The target is the Ty3 transposon capsid-like protein domain-containing protein from Tanacetum cinerariifolium.

Target sequence: MKQLMTAEFCLVEEIQRMEYELCNLKVREYNIVAYTQRFNELALMCPRMVEPEKVKVDAYIQGLTENIKGEVNSSKPANLNEAMRMAHKLMEKKSQARD

Starting binder: DEEEEEEERQKAAALRILRKFLRKADKQMAAVLRAEAELKKSKSGHSEDSKRQRAINRQQISSLIRAIARLMRLIKRVER

Co-folded model of the target and the binder:
Amino acid sequence: MKQLMTAEFCLVEEIQRMEYELCNLKVREYNIVAYTQRFNELALMCPRMVEPEKVKVDAYIQGLTENIKGEVNSSKPANLNEAMRMAHKLMEKKSQARD
Amino acid sequence: DEEEEEEERQKAAALRILRKFLRKADKQMAAVLRAEAELKKSKSGHSEDSKRQRAINRQQISSLIRAIARLMRLIKRVER
Repeated sequence: MKQLMTAEFCLVEEIQRMEYELCNLKVREYNIVAYTQRFNELALMCPRMVEPEKVKVDAYIQGLTENIKGEVNSSKPANLNEAMRMAHKLMEKKSQARD
Repeated sequence: DEEEEEEERQKAAALRILRKFLRKADKQMAAVLRAEAELKKSKSGHSEDSKRQRAINRQQISSLIRAIARLMRLIKRVER
């Protein structure tokens, strides 16, 4: 059992840590920009969490704040780009109303 | 030596996975750059929807740069 930390096992563990981060990724402090950026980074390394496109869209919506999650989901976005555009538009409106 | 050969096989397997991800990232980058170039040529490039799309494209490019950098670091770590 000497080779418990092989290169292949280290890569798998790194991917699993990124999958865990993706599952727990949430918008913080109305910062939809940071959320979207990190989501796209993690999704690239976690294909099994985000394929097919519908699963990726659902995963993106799940990390949105409750005040826009339902509206984005109800818009039935066809792909991630549509989901991102709707979420950013709505967050901009919520940020402006707070001001 | 059997152990050294197994380690090299596992290293090669990890590198194949990492290079597959790198090729996928490169394809996505090319697609986003094409989309951005098309959007910049549009006469409707001043609309709020177009401005929002360009901001999203820039975020995607930034995310891909960071992902590629991470992949290159992982490849170097495995090769050592």

Every structure and binding outcome here was computed rather than measured.

Given the edit Gln28 to Phe, the binder was predicted to bind far worse. Gln28, on its first helix, had only grazed the target's Leu44. The aromatic variant had no reliable pose, so contacts could not explain the loss, and the starting design remained the incumbent.

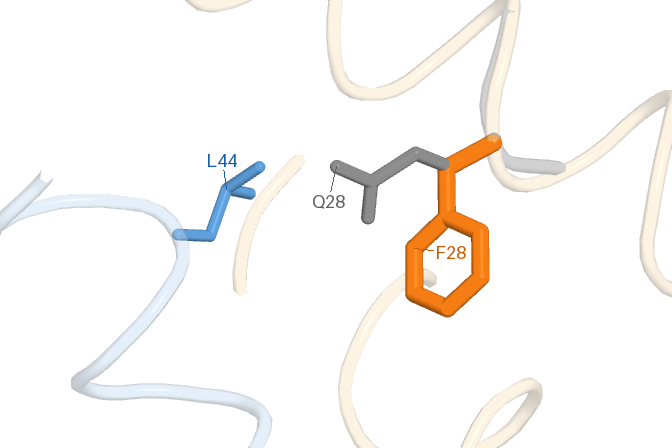
Gln28 to Phe, overlaid on the earlier pose near target Leu44, with the old side chain gray, the new one orange and target residues blue. Only one of the repeated predictions is pictured each time, with dashes for its possible hydrogen bonds; a bond that most other predictions lack is treated as absent in the text.

Lys11 to Asn, also on the first helix, left the modelled complex about as stable as before. Both side chains merely brushed the target's Ala7, suggesting that little depended on this charge. The edit was not kept.

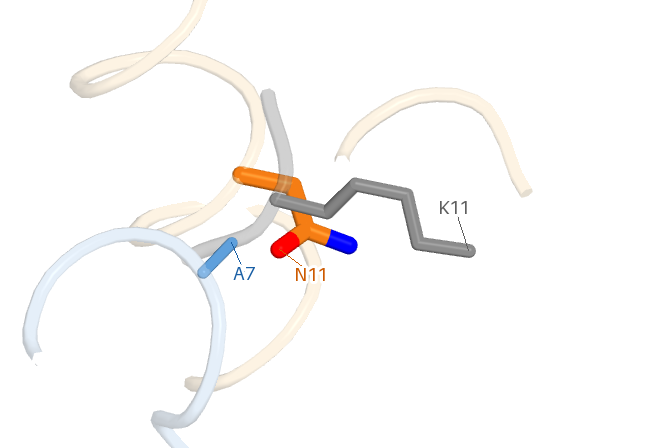
Lys11 to Asn beside target Ala7.

Against the incumbent, Gln60 to Trp came out worse in the prediction. On the second helix, glutamine had lightly touched the target's Asn40 and Met84, while tryptophan rested against both and reached Leu80. More contact did not mean a better design.

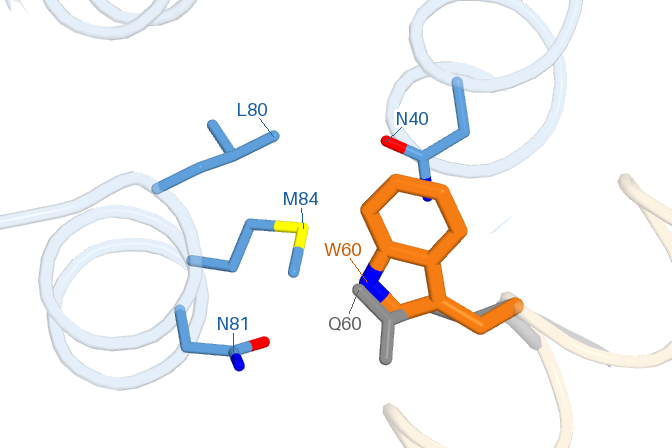
Gln60 to Trp with target Asn40, Leu80, Asn81 and Met84.

Glu3 to Lys, Gln59 to Glu, Arg66 to His and Leu71 to Thr together made a weaker predicted binder, with no dependable pose. Glu3 had lacked a steady partner, but Gln59 had hydrogen-bonded to the backbone of target Val33, Arg66 had formed a salt bridge with target Glu41, and Leu71 had leaned on target Met45. No single edit could be blamed.

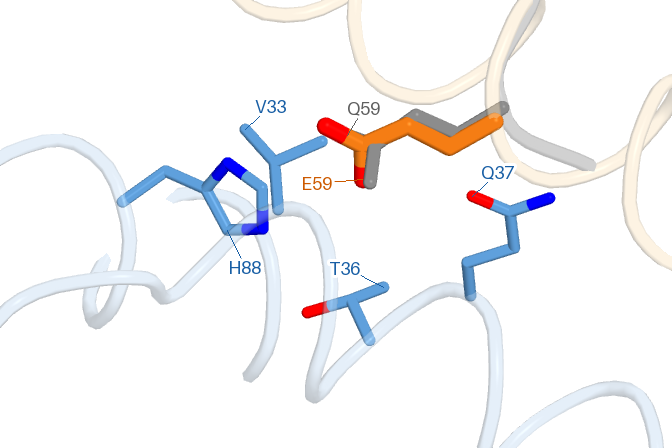
Gln59 to Glu with target Val33, Thr36, Gln37 and His88.

With Ile56 to Asp, Arg66 to Gln, Leu74 to Val and Val78 to Ile, binding was expected to be far worse. No clear pose emerged. Putting a charge where Ile56 had nestled against the target's Met84 and Arg85 may have hurt, as may neutralizing Arg66. The other edits, near target Glu14 and Ala7, were milder chemically.

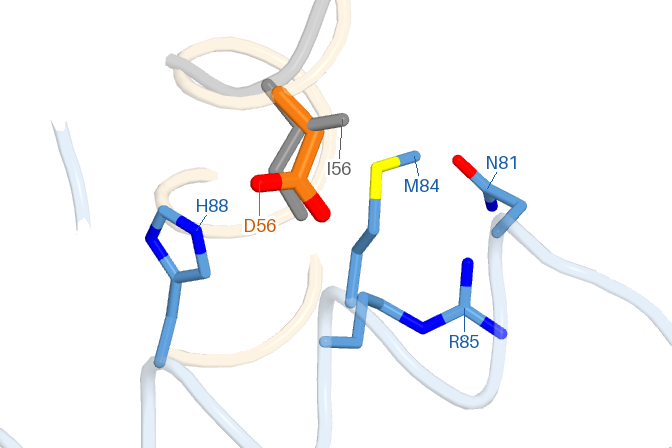
Ile56 to Asp, overlaid on the earlier pose near target Met84 and Arg85.

Arg66 to Phe alone destabilized the computed complex and left its arrangement uncertain. A phenyl ring cannot replace the salt bridge to target Glu41, and it may be a poor fit for that polar surface.

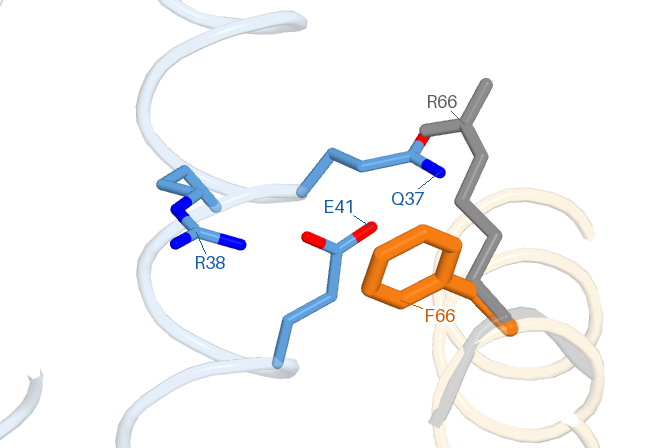
Arg66 to Phe with target Gln37, Arg38 and Glu41.

The next step, Arg52 to Lys, was predicted to be far worse than the incumbent and gave no trustworthy pose. Arginine had lain along the target's Arg85, His88 and Lys89 and formed a salt bridge with its Glu92. Since lysine kept the charge, the flat shape and hydrogen bonding of arginine's tip probably mattered.

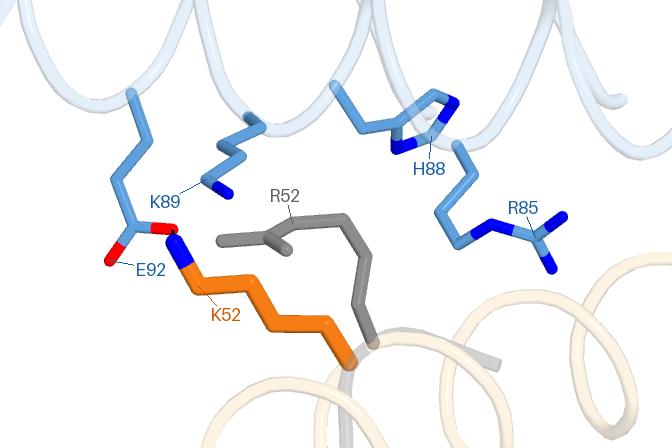
Arg52 to Lys with target Arg85, His88, Lys89 and Glu92.

Ala13 to Ile, Lys24 to Ala, Ile56 to Val and Arg66 to Lys left a much weaker binder in the model, without a settled pose. The set added bulk beside target Glu8, removed Lys24's salt bridge to target Glu51, and shortened the side chains facing target Met84 and Glu41. Their effects could not be separated.

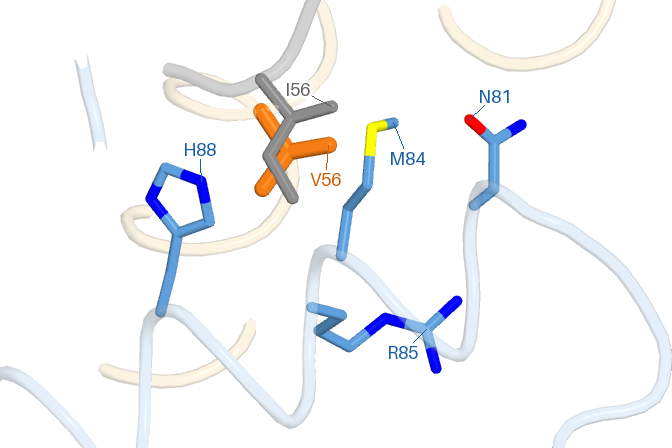
Ile56 to Val with target Asn81, Met84, Arg85 and His88.

If given Leu18 to Trp, the binder would likely bind worse, the prediction said. Leu18 had made a hydrophobic contact with the target's Leu11. The variant could not be placed reliably, perhaps because the large indole crowded that spot.

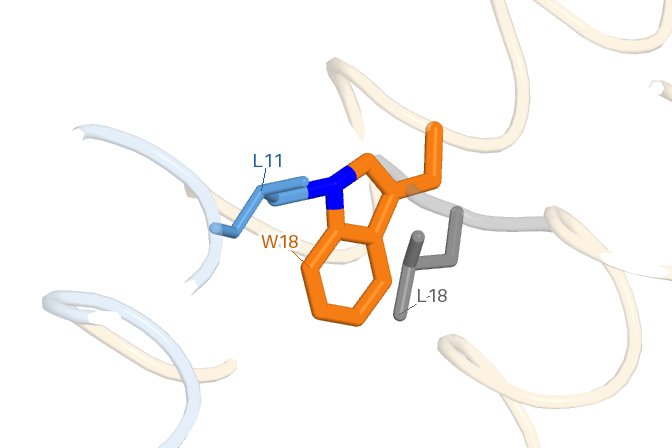
Leu18 to Trp beside target Leu11.

The computed outcome of Glu7 to Gln, Ile17 to Val, Ser63 to Asn and Arg66 to Gln was a large loss of stability, with no clear pose. Glu7 had been peripheral, but Ile17 had rested on target Leu11 and Ser63 had hydrogen-bonded to the backbone of target Gln37. Disturbing these while losing Arg66's charge may have added up.

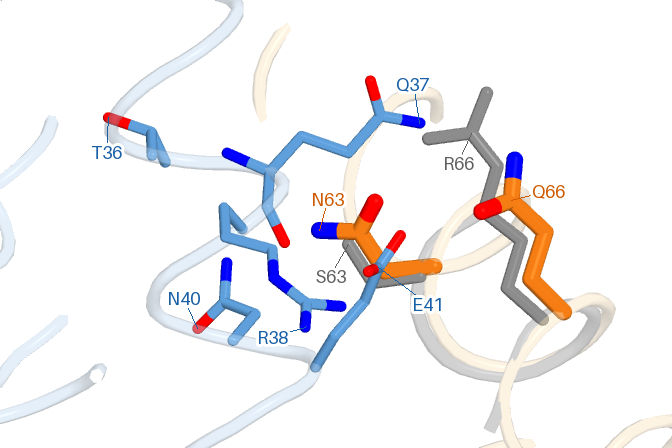
Ser63 to Asn and Arg66 to Gln, overlaid on the earlier pose near target Gln37 and Glu41.

Next to the incumbent, Gln10 to Lys, Ala14 to Lys, Ala67 to Arg and Arg70 to Ser fared far worse in the prediction, and the pose was uncertain. Long, charged side chains replaced alanines near target Ala7 and Leu44, where room may be scarce. Gln10's hydrogen bond to target Thr6 and Arg70's salt bridge to target Glu14 were also at stake.

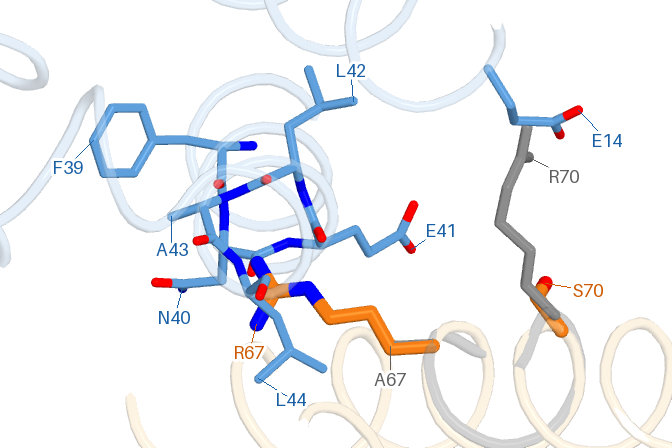
Ala67 to Arg and Arg70 to Ser, overlaid on the earlier pose near target Glu14, Glu41 and Leu44.

Glu7 to Val, Leu18 to Val, Ile56 to Ala and Gln60 to Asp yielded a much weaker predicted binder with no convincing pose. Trimming Leu18 and Ile56 plausibly thinned the hydrophobic contact at both target Leu11 and target Met84, though neither edit was isolated.

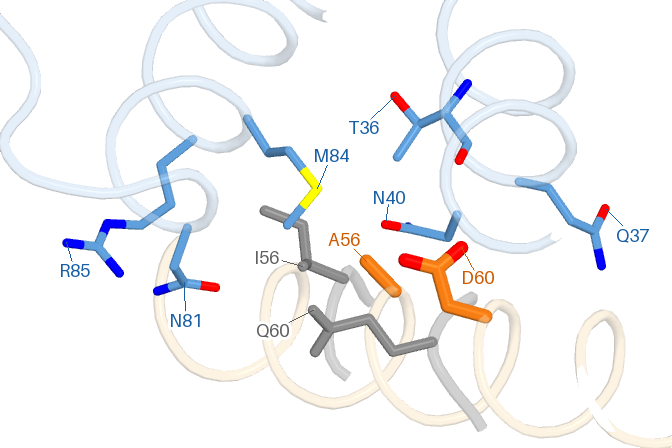
Gln60 to Asp and Ile56 to Ala, overlaid on the earlier pose near target Asn40, Met84 and Arg85.

Carrying Gln10 to Leu, Ser63 to His, Ala67 to Phe and Leu71 to Val, the binder was expected to bind far worse. Again the pose was unresolved. Leucine could not make Gln10's side-chain hydrogen bond, valine offered less to target Met45, and rings at binder positions 63 and 67 may have held the helix away.

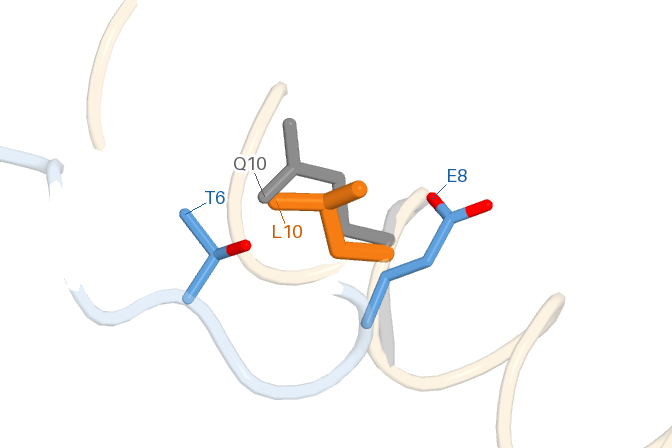
Gln10 to Leu, overlaid on the earlier pose near target Thr6 and Glu8.

Glu3 to Gln, Leu18 to Phe, Lys24 to Ala and Gln28 to Arg strongly destabilized the modelled complex, leaving no firm pose. An aromatic ring facing target Leu11 and the missing salt bridge to target Glu51 were both suspects. The starting design was still the incumbent.

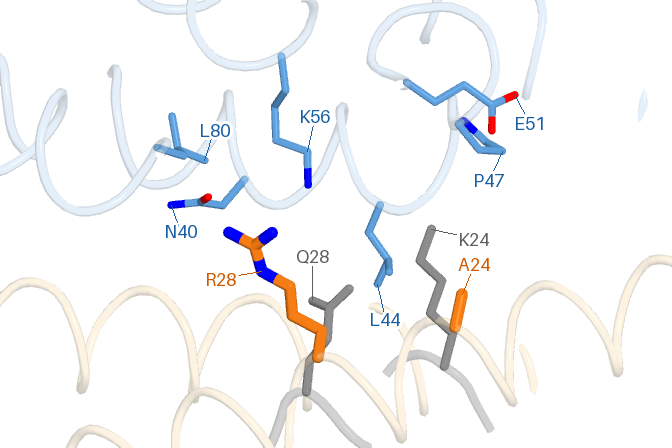
Lys24 to Ala and Gln28 to Arg with target Leu44, Glu51 and Lys56.

Compared with that design, Gln59 to Ala was predicted to be far better. Glutamine had touched the target's Val33 and hydrogen-bonded to its backbone. Alanine gave that up and sat against target Gln37, while the binder's Ser63 gained contact with target Glu41. The small, helix-friendly residue may have let the second helix settle more snugly. This variant became the incumbent.

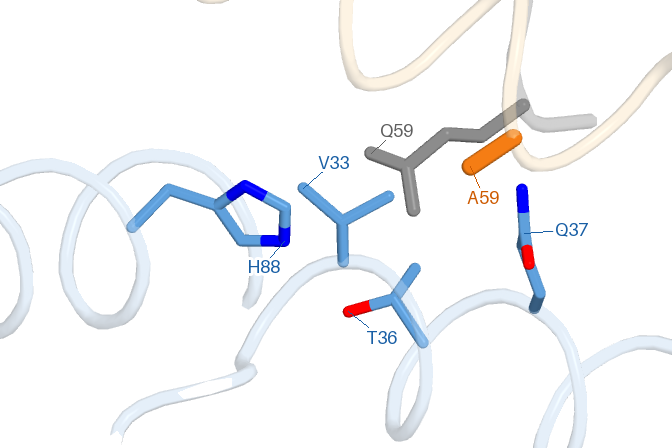
Gln59 to Ala with target Val33, Thr36, Gln37 and His88.

Adding Gln28 to Phe, Leu33 to Gln, Gln60 to Thr and Ser63 to Gly made a stronger predicted binder, and all were carried forward. Thr60 pressed on target Asn40, which glutamine had only skimmed, and Gly63 surrendered serine's hydrogen bond to the backbone of target Gln37. The binder's Ala59 now also met target Thr36 and its Ala67 met target Glu41 and Leu44, although its Arg52 lost contact with target Arg85.

Smaller side chains may again have eased the fit, but no edit could claim the gain. Gln33 had no steady target contact, and Phe28 just grazed target Asn40 and Lys56. The contacts did not explain why Phe28, so costly alone, was tolerated here.

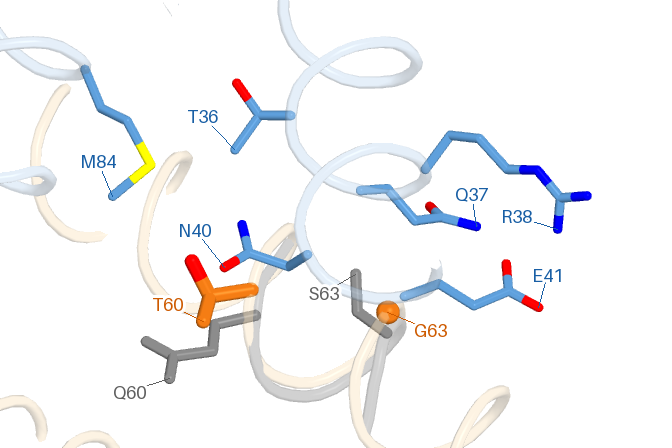
Ser63 to Gly and Gln60 to Thr with target Gln37, Asn40 and Glu41.

With Ala13 to Glu, Arg52 to His, Ser62 to Glu and Arg66 to Lys, the binder was expected to bind about the same, so the incumbent stayed. His52 kept the contacts with target His88 and Lys89 and hydrogen-bonded to target Glu92, supporting the idea that a flat, polar group suits this site. Lys66 still touched target Glu41, without the salt bridge. Glu62 lost serine's hydrogen bond to target Gln37, and Glu13 sat near the like-charged target Glu8. A new hydrogen bond from binder Thr60 to target Asn40 may have offset some losses.

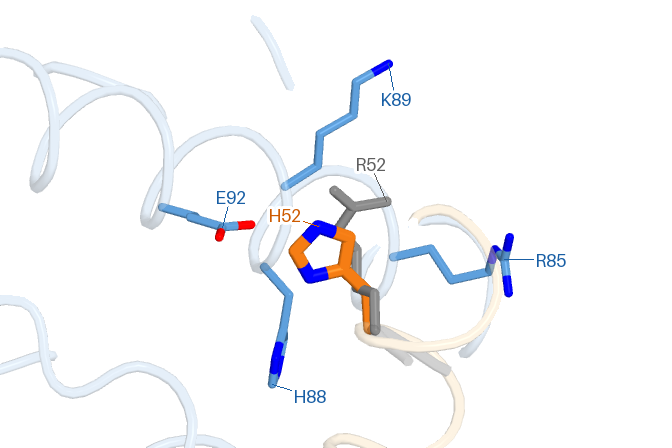
Arg52 to His with target Arg85, His88, Lys89 and Glu92.

The predicted outcome of Lys11 to Arg, Ala14 to Phe, Arg66 to Ala and Arg70 to Lys was a less stable complex. Arg11 gained a backbone hydrogen bond with target Glu8, and Phe14 moved from target Ala7 to Glu8 and Leu11. However, the binder's Gln10 and Ile17 lost their hold on target Thr6 and Leu11. Ala66 and Lys70 also dropped the salt bridges to target Glu41 and Glu14, which probably contributed.

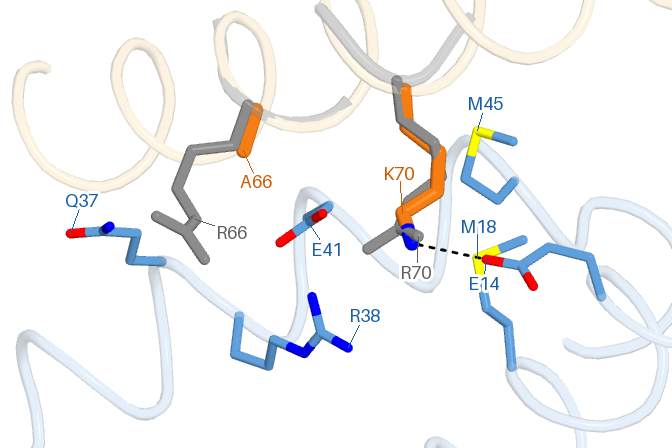
Arg70 to Lys and Arg66 to Ala with target Glu14, Met18 and Glu41.

Set against the incumbent, Lys24 to Gly, Ala59 to Thr, Arg70 to Leu and Lys76 to Arg came out far worse in the model, with no credible pose. Lys76 had no steady partner, but the other edits removed the charges pairing with target Glu51, Glu14 and Glu41 and put a branched side chain against target Thr36 and Gln37.

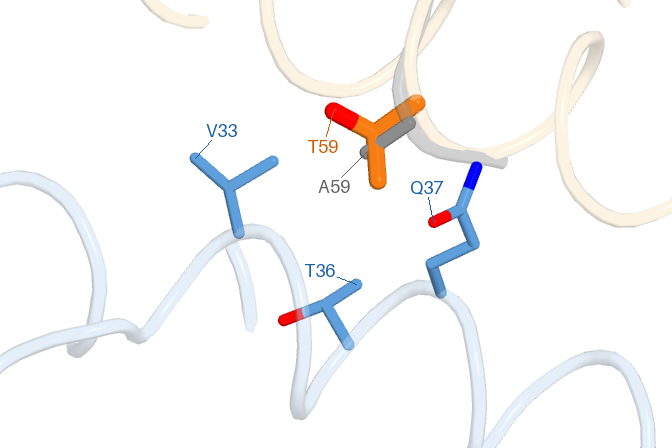
Ala59 to Thr with target Val33, Thr36 and Gln37.

The best design overall therefore combined Gln59 to Ala with Gln28 to Phe, Leu33 to Gln, Gln60 to Thr and Ser63 to Gly. It was predicted to bind far better than the start, with a confidently modelled interface.

Final binder: DEEEEEEERQKAAALRILRKFLRKADKFMAAVQRAEAELKKSKSGHSEDSKRQRAINRATISGLIRAIARLMRLIKRVER

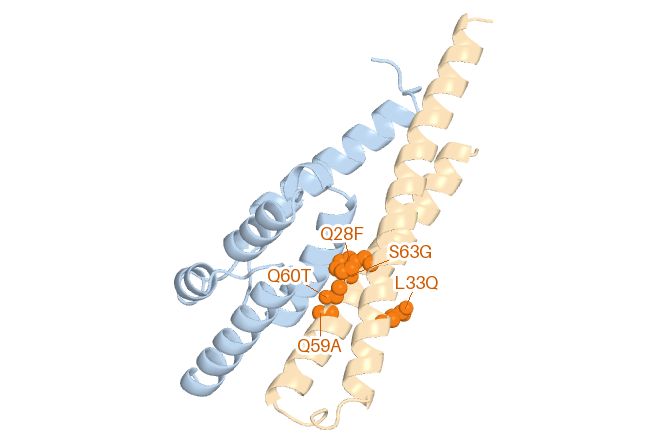
The final complex, with the target pale blue, the binder pale orange and side chains that differ from the start as orange spheres.

For this target, the predictions favor small residues where the binder's second helix crosses target Thr36 to Leu44. Alanine at position 59 had the clearest support, with Thr60, Gly63 and Ala67 alongside. They also favor keeping the binder's hydrophobic contacts: Ile17 and Leu18 on target Leu11, Phe21 on target Ile15, Met45 and Pro47, Ile56 on target Met84, and Leu71 on target Met45, though Phe21 was never varied.

Around these, the favored design offers Lys24 to target Glu51, Arg66 and Arg70 to target Glu41 and Glu14, and hydrogen bonds from Gln10 and Gln53 to target Thr6, Asn81 and Arg85. Binder position 52 appears to want a flat, polar side chain for target Glu92, either arginine or possibly histidine. The predictions argue against lysine there, against tryptophan at 18 or 60 and phenylalanine at 66, and against stripping several salt bridges at once.